User: What surface does this minibinder cover on its target, the flagellar protein FliJ?

Expert: It covers a mostly helical face, where aromatic and aliphatic side chains lie among glutamines and charged residues. All structures and outcomes here are computed, with no measured affinity behind them.

User: The target sequence is MNRSARLQPVQRLAGDKADEAGRELAEARQKLDAQRQQLQQLMTFRQEYAQQLQDQNGGINAARLRDFNAFISRIDQAIQQQHKAVAEARRAVEAQRQDWLDAYSHSRAVDRVVDRFRDEEQRAADRREQLQLDELARRTYTNPLLGS

The starting binder is SDEEENRAIAKMLRLVGLVMQATGEPFTEEEILRYMRLRAELMGGLSDEKMKEFAKEFLKEVNQ

A model of the two together, with the target as the first chain:
Amino acid sequence: MNRSARLQPVQRLAGDKADEAGRELAEARQKLDAQRQQLQQLMTFRQEYAQQLQDQNGGINAARLRDFNAFISRIDQAIQQQHKAVAEARRAVEAQRQDWLDAYSHSRAVDRVVDRFRDEEQRAADRREQLQLDELARRTYTNPLLGS
Amino acid sequence: SDEEENRAIAKMLRLVGLVMQATGEPFTEEEILRYMRLRAELMGGLSDEKMKEFAKEFLKEVNQ
């Protein structure tokens, strides 16, 4: 078994690890996008809700204003927590990106070694084939029955 | 119309769900109804029976 063939299990393992890291990175990015969308929904609703109070002509009594402020406070608490969730998801994406870069770089390094060995083996095989063809041509010339 | 009313109720309940998910603090049925009624006063009427039905169904699903 030649050197390139002996490395194929190592090459396959490195490639599989890089592929897995790539899937984990994609999942982390999808989670970040979902958290960003939830934050945007909260912010949009808060803006719309606050605008509706401003557009109210004729006023709102003190009890209703107190209820409005209580609900806005709950929304603001949610927005604050959602900012934290987005920041955590961003850090997770960056961590997974680093893991992917490491796995990808390793897989590429193994690929380059395997390719180098394969090229060396092919050139060696080509040299042996040419010598065999030269020897066969010599035998054909010196033994006419074989050269017919 | 019923479609606009259903959409307004769904949007409000979506917001309540997002707030509970983000903060981890539950809403009671009374709190949900209070905030839905306040929205109805600001934006136009919602059926009181429909609000009660949707709030109960939402809490049943969330509390599973």
């Amino acid at each position: 078994m030649n050197r390139s063939a002996r490395l194929q299990p190592v090459q396959r393992l490195a490639g599989d690890k890089a592929d897995e890291a790539g899937r984990e990175l994609a999942e982390a990015r999808q989670k970040l996008d979902a958290q960003r969308q939830q934050l945007q929904q909260l912010m949009t609703f808060r803006q719309e809700y606050a605008q509706q109070l401003q557009d109210q002509n004729g006023g709102i009594n003190a009890a209703r204003l107190r209820d409005f402020n209580a609900f806005i406070s709950r929304i603001d608490q949610a927005i604050q927590q959602q900012h934290k969730a987005v920041a955590e998801a961003r850090r997770a994406v960056e961590a997974q990106r680093q893991d992917w870069l490491d796995a990808y770089s390793h897989s590429r390094a193994v690929d380059r070694v395997v390719d180098r060995f394969r090229d060396e083996e092919q050139r060696a095989a080509d040299r042996r084939e040419q010598l065999q063809l030269d020897e066969l041509a010599r035998r054909t010339y010196t033994n006419p029955l074989l050269g017919s | 119309s019923d479609e606009e009313e259903n959409r307004a109720i769904a949007k409000m309940l979506r917001l309540v769900g997002l707030v509970m998910q983000a903060t981890g603090e539950p809403f009671t049925e009374e709190e949900i109804l209070r905030y839905m009624r306040l929205r109805a006063e600001l934006m136009g009427g919602l059926s009181d029976e429909k609000m009660k039905e949707f709030a109960k169904e939402f809490l049943k699903e969330v509390n599973q």

What happens with K11N and M43T?

Expert: Predicted binding is essentially unchanged, so the start remains the running best. In the binder's first helix, Lys11 lies against target Phe45 and forms a salt bridge with Glu48, whereas Asn11 only grazes Phe45. In its second helix, Thr43 meets target Gln52 as methionine does. That salt bridge seems dispensable here.

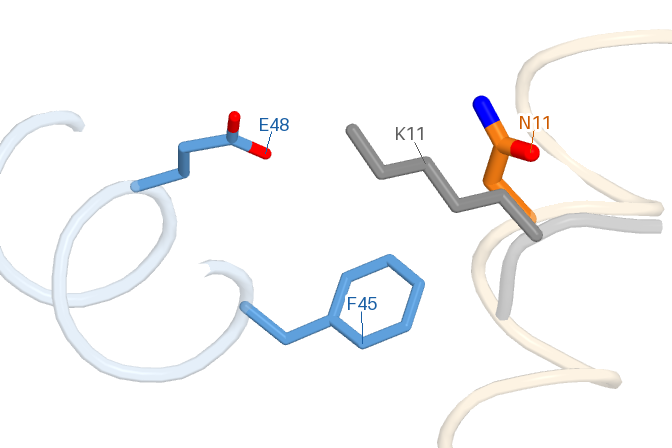
K11N beside target Phe45 and Glu48, with the old side chain gray, the new one orange and target residues blue. These views use one predicted model apiece and draw its polar contacts as dashes; some don't hold up in repeat predictions, and the text doesn't count them.

User: What about L15V with A22Y, both in the first helix?

Expert: This variant ranks about the same and is not kept. Val15 retains leucine's contacts with target Phe45 and Ile75 but loses Phe71. Tyr22 reaches beyond target Ala78 to hydrogen-bond with Gln38 and Gln82. The two effects may cancel, or both may be small.

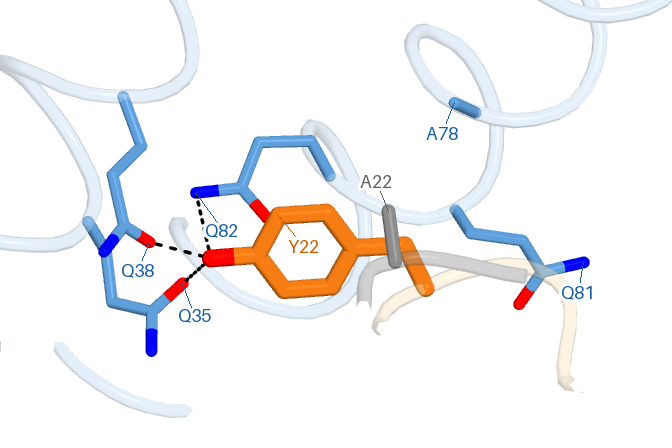
A22Y with target Gln38, Ala78 and Gln82.

User: And R39D, in the second helix?

Expert: Computed binding goes up, making this the running best. Arg39 only brushes target Gln52, while Asp39 rests against target Tyr49 and hydrogen-bonds to it. A short carboxylate plausibly suits the tyrosine hydroxyl better than a long, flexible cation. Binder Leu15 also picks up Tyr49.

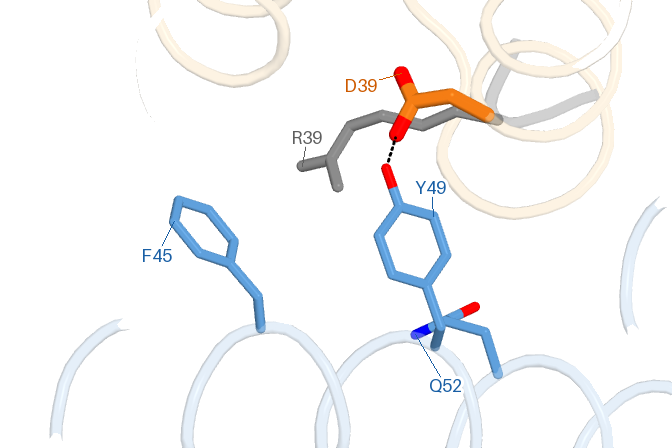
R39D with target Phe45, Tyr49 and Gln52.

User: What comes of adding L15N, E31R and F58Y?

Expert: They bring a predicted gain, and all three join the running best. Leu15 touches target Phe45, Tyr49, Phe71 and Ile75, but Asn15 keeps only Phe45. Arg31, in the second helix, gives up glutamate's salt bridge to target Arg74, and position 58, in the third, stays clear of the target. Binder Val19 and Asp39 gain Phe45, yet the contacts do not readily explain the result.

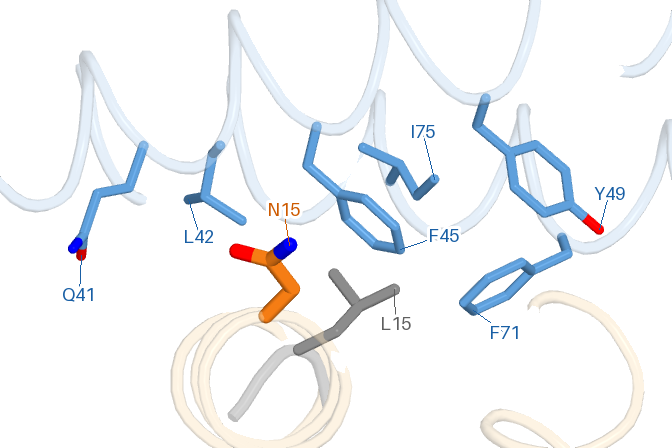
L15N with target Phe45, Tyr49, Phe71 and Ile75.

User: How do K11P, L18M and A22S fare in the first helix?

Expert: Predicted binding is much weaker, so they are dropped. Pro11 loses the bridge to target Glu48. Met18 keeps leucine's contacts with target Gln38, Gln41 and Leu42, and Ser22 adds a hydrogen bond to Gln38. Proline may distort the helix, since it lacks a backbone hydrogen-bond donor, but it is not tested alone.

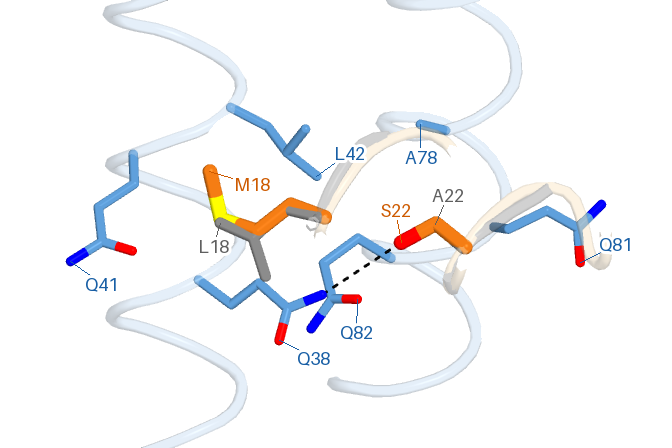
L18M and A22S with target Gln38, Gln41, Leu42 and Ala78.

User: What about K11L, V19T and L38M?

Expert: The variant ranks far worse, and its placement is too uncertain to read new contacts. In the running best, Lys11 pairs with target Glu48, Val19 nestles among target Phe45, Arg74, Ile75 and Ala78, and second-helix Leu38 meets target Phe68 and Phe71. Threonine's hydroxyl could be costly in valine's largely nonpolar site, though any of the three may contribute.

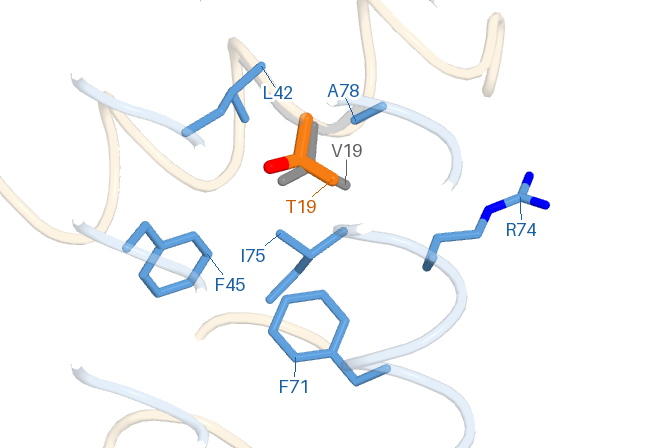
V19T laid onto the earlier design's pose, with target Phe45, Arg74, Ile75 and Ala78.

User: And K11R, N15L and Q21A?

Expert: This is a large predicted loss. Arg11 scarcely reaches target Glu48, so keeping the charge does not keep the bridge. Leu15 adds target Gln41 and Leu42 to Phe45, and position 21 makes no lasting contact either way. Binder Val19 loses target Phe45 and Ala78, suggesting that the first helix sits less snugly.

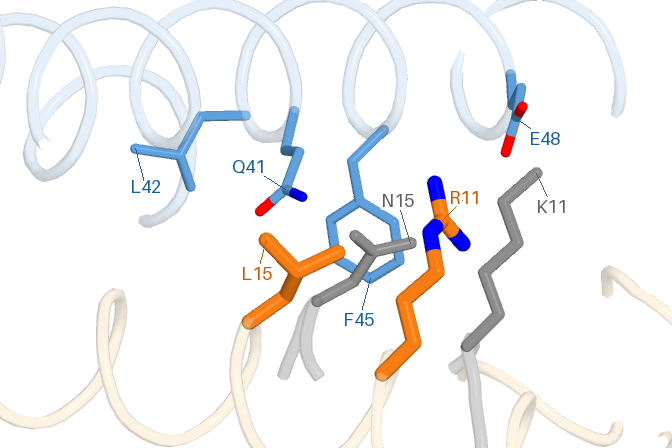
N15L and K11R with target Gln41, Leu42, Phe45 and Glu48.

User: What does L38Y do alone?

Expert: Computed binding goes down, and the running best stands. Tyr38 touches target Phe68 and Phe71 just as leucine does, while binder Asp39 loses target Phe45. The rigid ring gains no new partner and may fit less well between the phenylalanines.

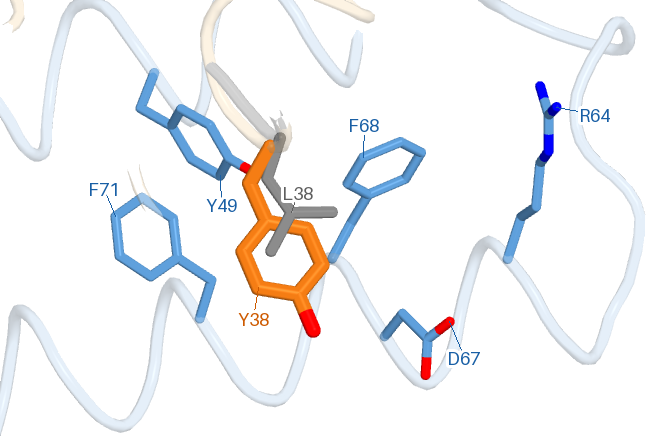
L38Y with target Phe68 and Phe71.

User: How about L18E with Y35F?

Expert: Expect a far weaker binder, with no reliable placement on the target. Leu18 ordinarily lies against target Gln38, Gln41 and Leu42, where glutamate would have no positive partner. In the second helix, Phe35 keeps the kind of ring that meets target Phe71 but lacks the hydroxyl. Burying a charge seems the likelier problem.

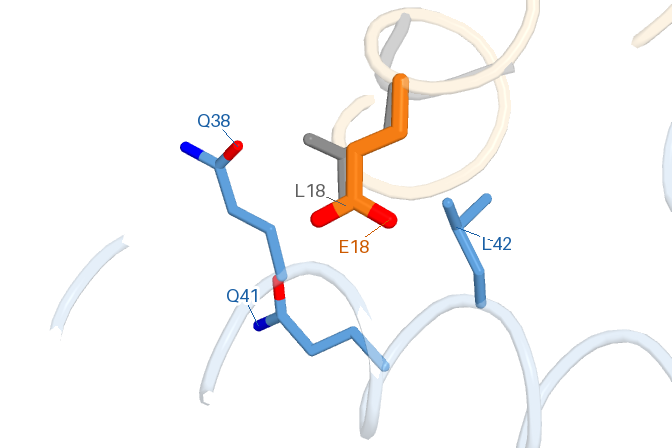
L18E laid onto the earlier design's pose, with target Gln38, Gln41 and Leu42.

User: And L18H with Y35W?

Expert: Predicted binding is much weaker. His18 keeps target Gln38 and Leu42 but loses Gln41, while Trp35 adds target Arg74 to Phe71. Histidine may be too polar or too flat for leucine's site, although tryptophan's bulk could also matter.

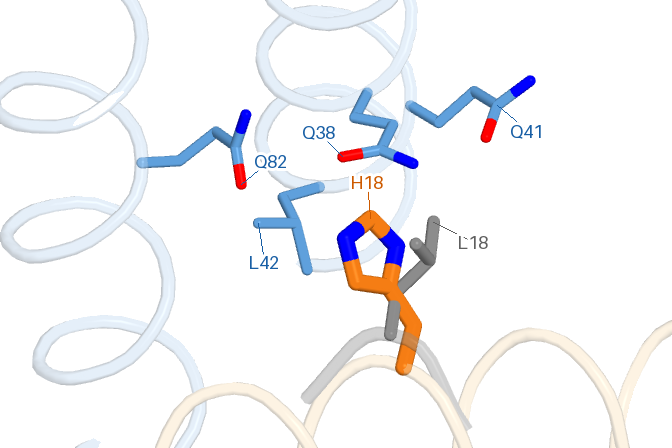
L18H with target Gln38, Gln41 and Leu42.

User: What happens with E25D, L38I and L42R?

Expert: The variant ranks far worse, and no dependable complex emerges. Aspartate shortens the loop side chain that pairs with target Arg74, and isoleucine reshapes the contact with target Phe68 and Phe71. Arginine puts a charge where second-helix Leu42 sits among target Tyr49, Gln52, Leu53, Gln56 and Phe68. Each could disturb the fit.

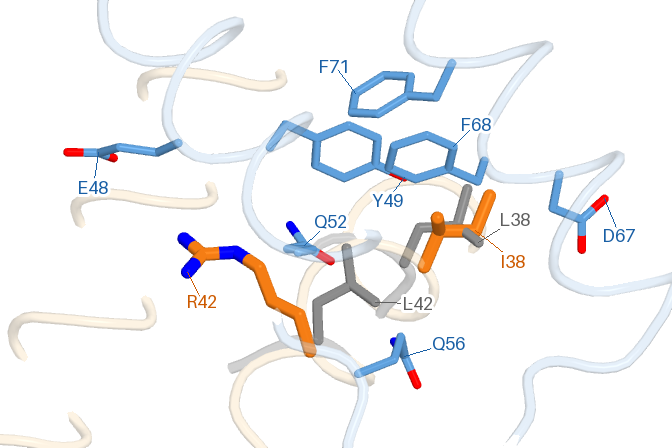
L42R and L38I with target Tyr49, Gln52, Gln56, Phe68 and Phe71.

User: What about K11P, N15L and E41K?

Expert: Together they give a predicted loss. Pro11 gives up target Glu48, while Leu15 touches target Gln41 as well as Phe45. Second-helix Glu41 pairs with target Arg64 and meets Phe68; lysine trades both for a backbone hydrogen bond with target Gln52. Binder Arg31 also comes close to target Arg74, so poorer charge matching may contribute.

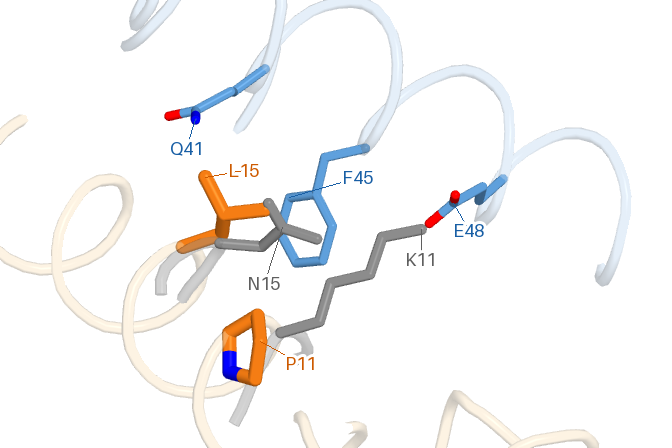
N15L and K11P with target Gln41, Phe45 and Glu48.

User: And T23E with L42Y?

Expert: Computed binding goes down. First-helix Thr23 touches target Arg74, Gln77 and Ala78; glutamate instead forms a salt bridge with Arg74 while binder Glu25 loses its own, so the bridge merely changes hands. Tyr42 reaches target Ile60 and the Arg64 backbone but leaves Tyr49 and Leu53, perhaps because the ring outgrows leucine's site.

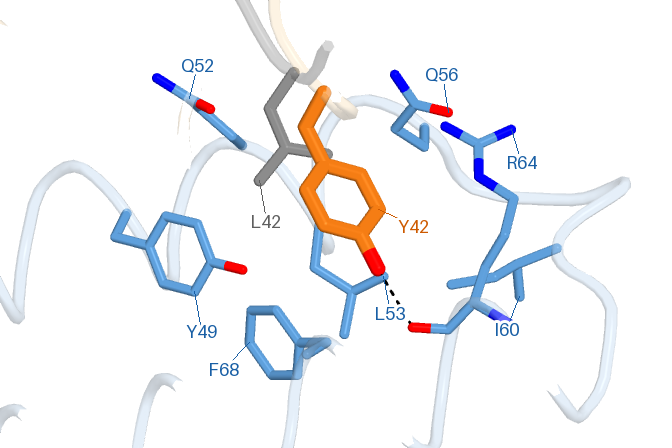
L42Y with target Tyr49, Leu53, Ile60 and Arg64.

User: What does E25S do by itself?

Expert: It is expected to be a weaker binder. Glu25 lies along target Arg74 and forms a salt bridge, whereas serine offers just a hydrogen bond. With nothing else mutated, this suggests that glutamate's charge, reach or both matter in this loop.

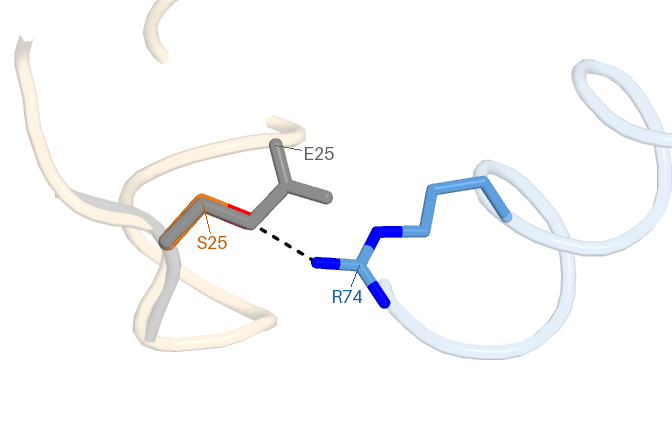
E25S with target Arg74.

User: How about R14S with A22L?

Expert: Predicted binding is stronger, and this variant becomes the running best. In the first helix, Arg14 has no lasting contact by now, while Ser14 hydrogen-bonds to target Gln41. Leu22 extends beyond alanine's contact with target Ala78 to Leu42 and Gln81, plausibly filling spare nonpolar space. Either mutation, or both, could account for the gain.

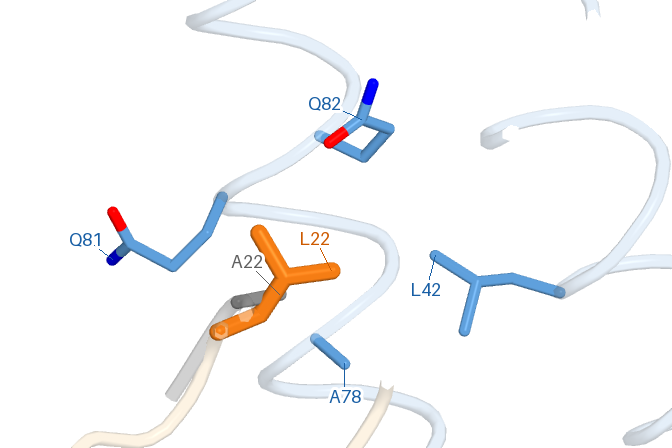
A22L with target Leu42, Ala78 and Gln81.

User: And V19I with L38W?

Expert: Computed binding goes down sharply, so neither is kept. Ile19 retains most of valine's neighbors but loses target Ile75. Trp38 trades target Phe68 for Ala70 and Phe71, while binder Leu22 loses target Leu42 and binder Asp39 loses target Tyr49. The extra bulk may push both helices out of position.

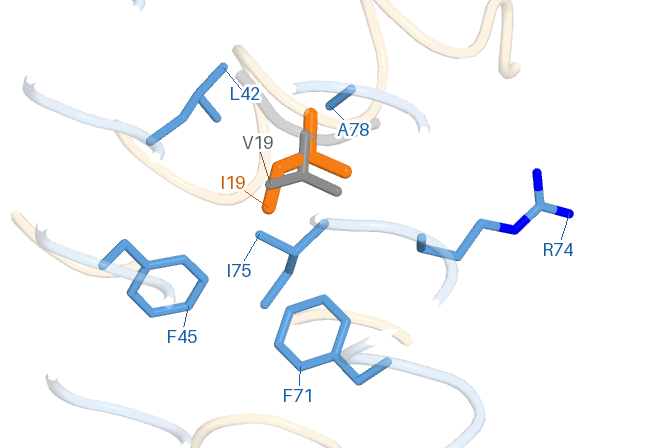
V19I with target Phe45, Phe71, Arg74, Ile75 and Ala78.

User: Which design is best overall?

Expert: The one carrying R39D, L15N, E31R, F58Y, R14S and A22L. Its predicted binding is far stronger than the start's, and its interface is modelled with confidence.

Its sequence is SDEEENRAIAKMLSNVGLVMQLTGEPFTEERILRYMRLDAELMGGLSDEKMKEFAKEYLKEVNQ

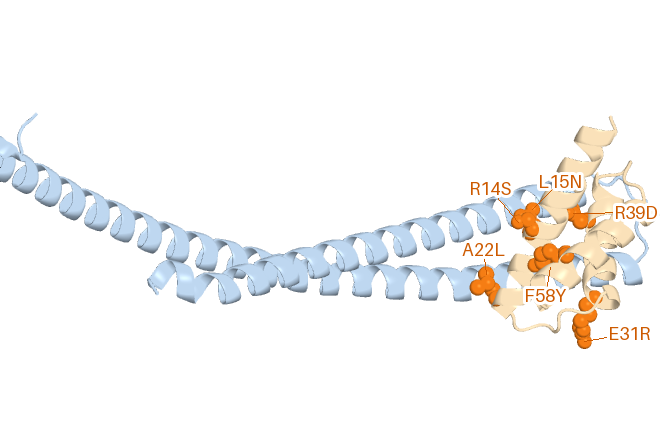
The final complex, with the target pale blue, the binder pale orange and side chains that differ from the start as orange spheres.

User: So what does this target want from a binder?

Expert: The predictions favor compact aliphatic side chains at the core. Binder Leu18, Val19 and Leu22 cover the patch around target Leu42, Phe45, Ile75 and Ala78. Binder Leu38 and Leu42 share target Phe68, and Tyr35 supplies a ring against target Phe71.

Around that core, they favor acids at binder positions 25, 39 and 41, facing target Arg74, Tyr49 and Arg64. Single mutations support Glu25, Asp39 and Leu38, while the other preferences are less certain. Small polar residues at binder 14 and 15 hydrogen-bond to target Gln41 in the best design.

The predictions argue against large rings at binder 38 and, more tentatively, against polar or charged replacements at 18, 19 and 42, a ring at 42, and proline at 11.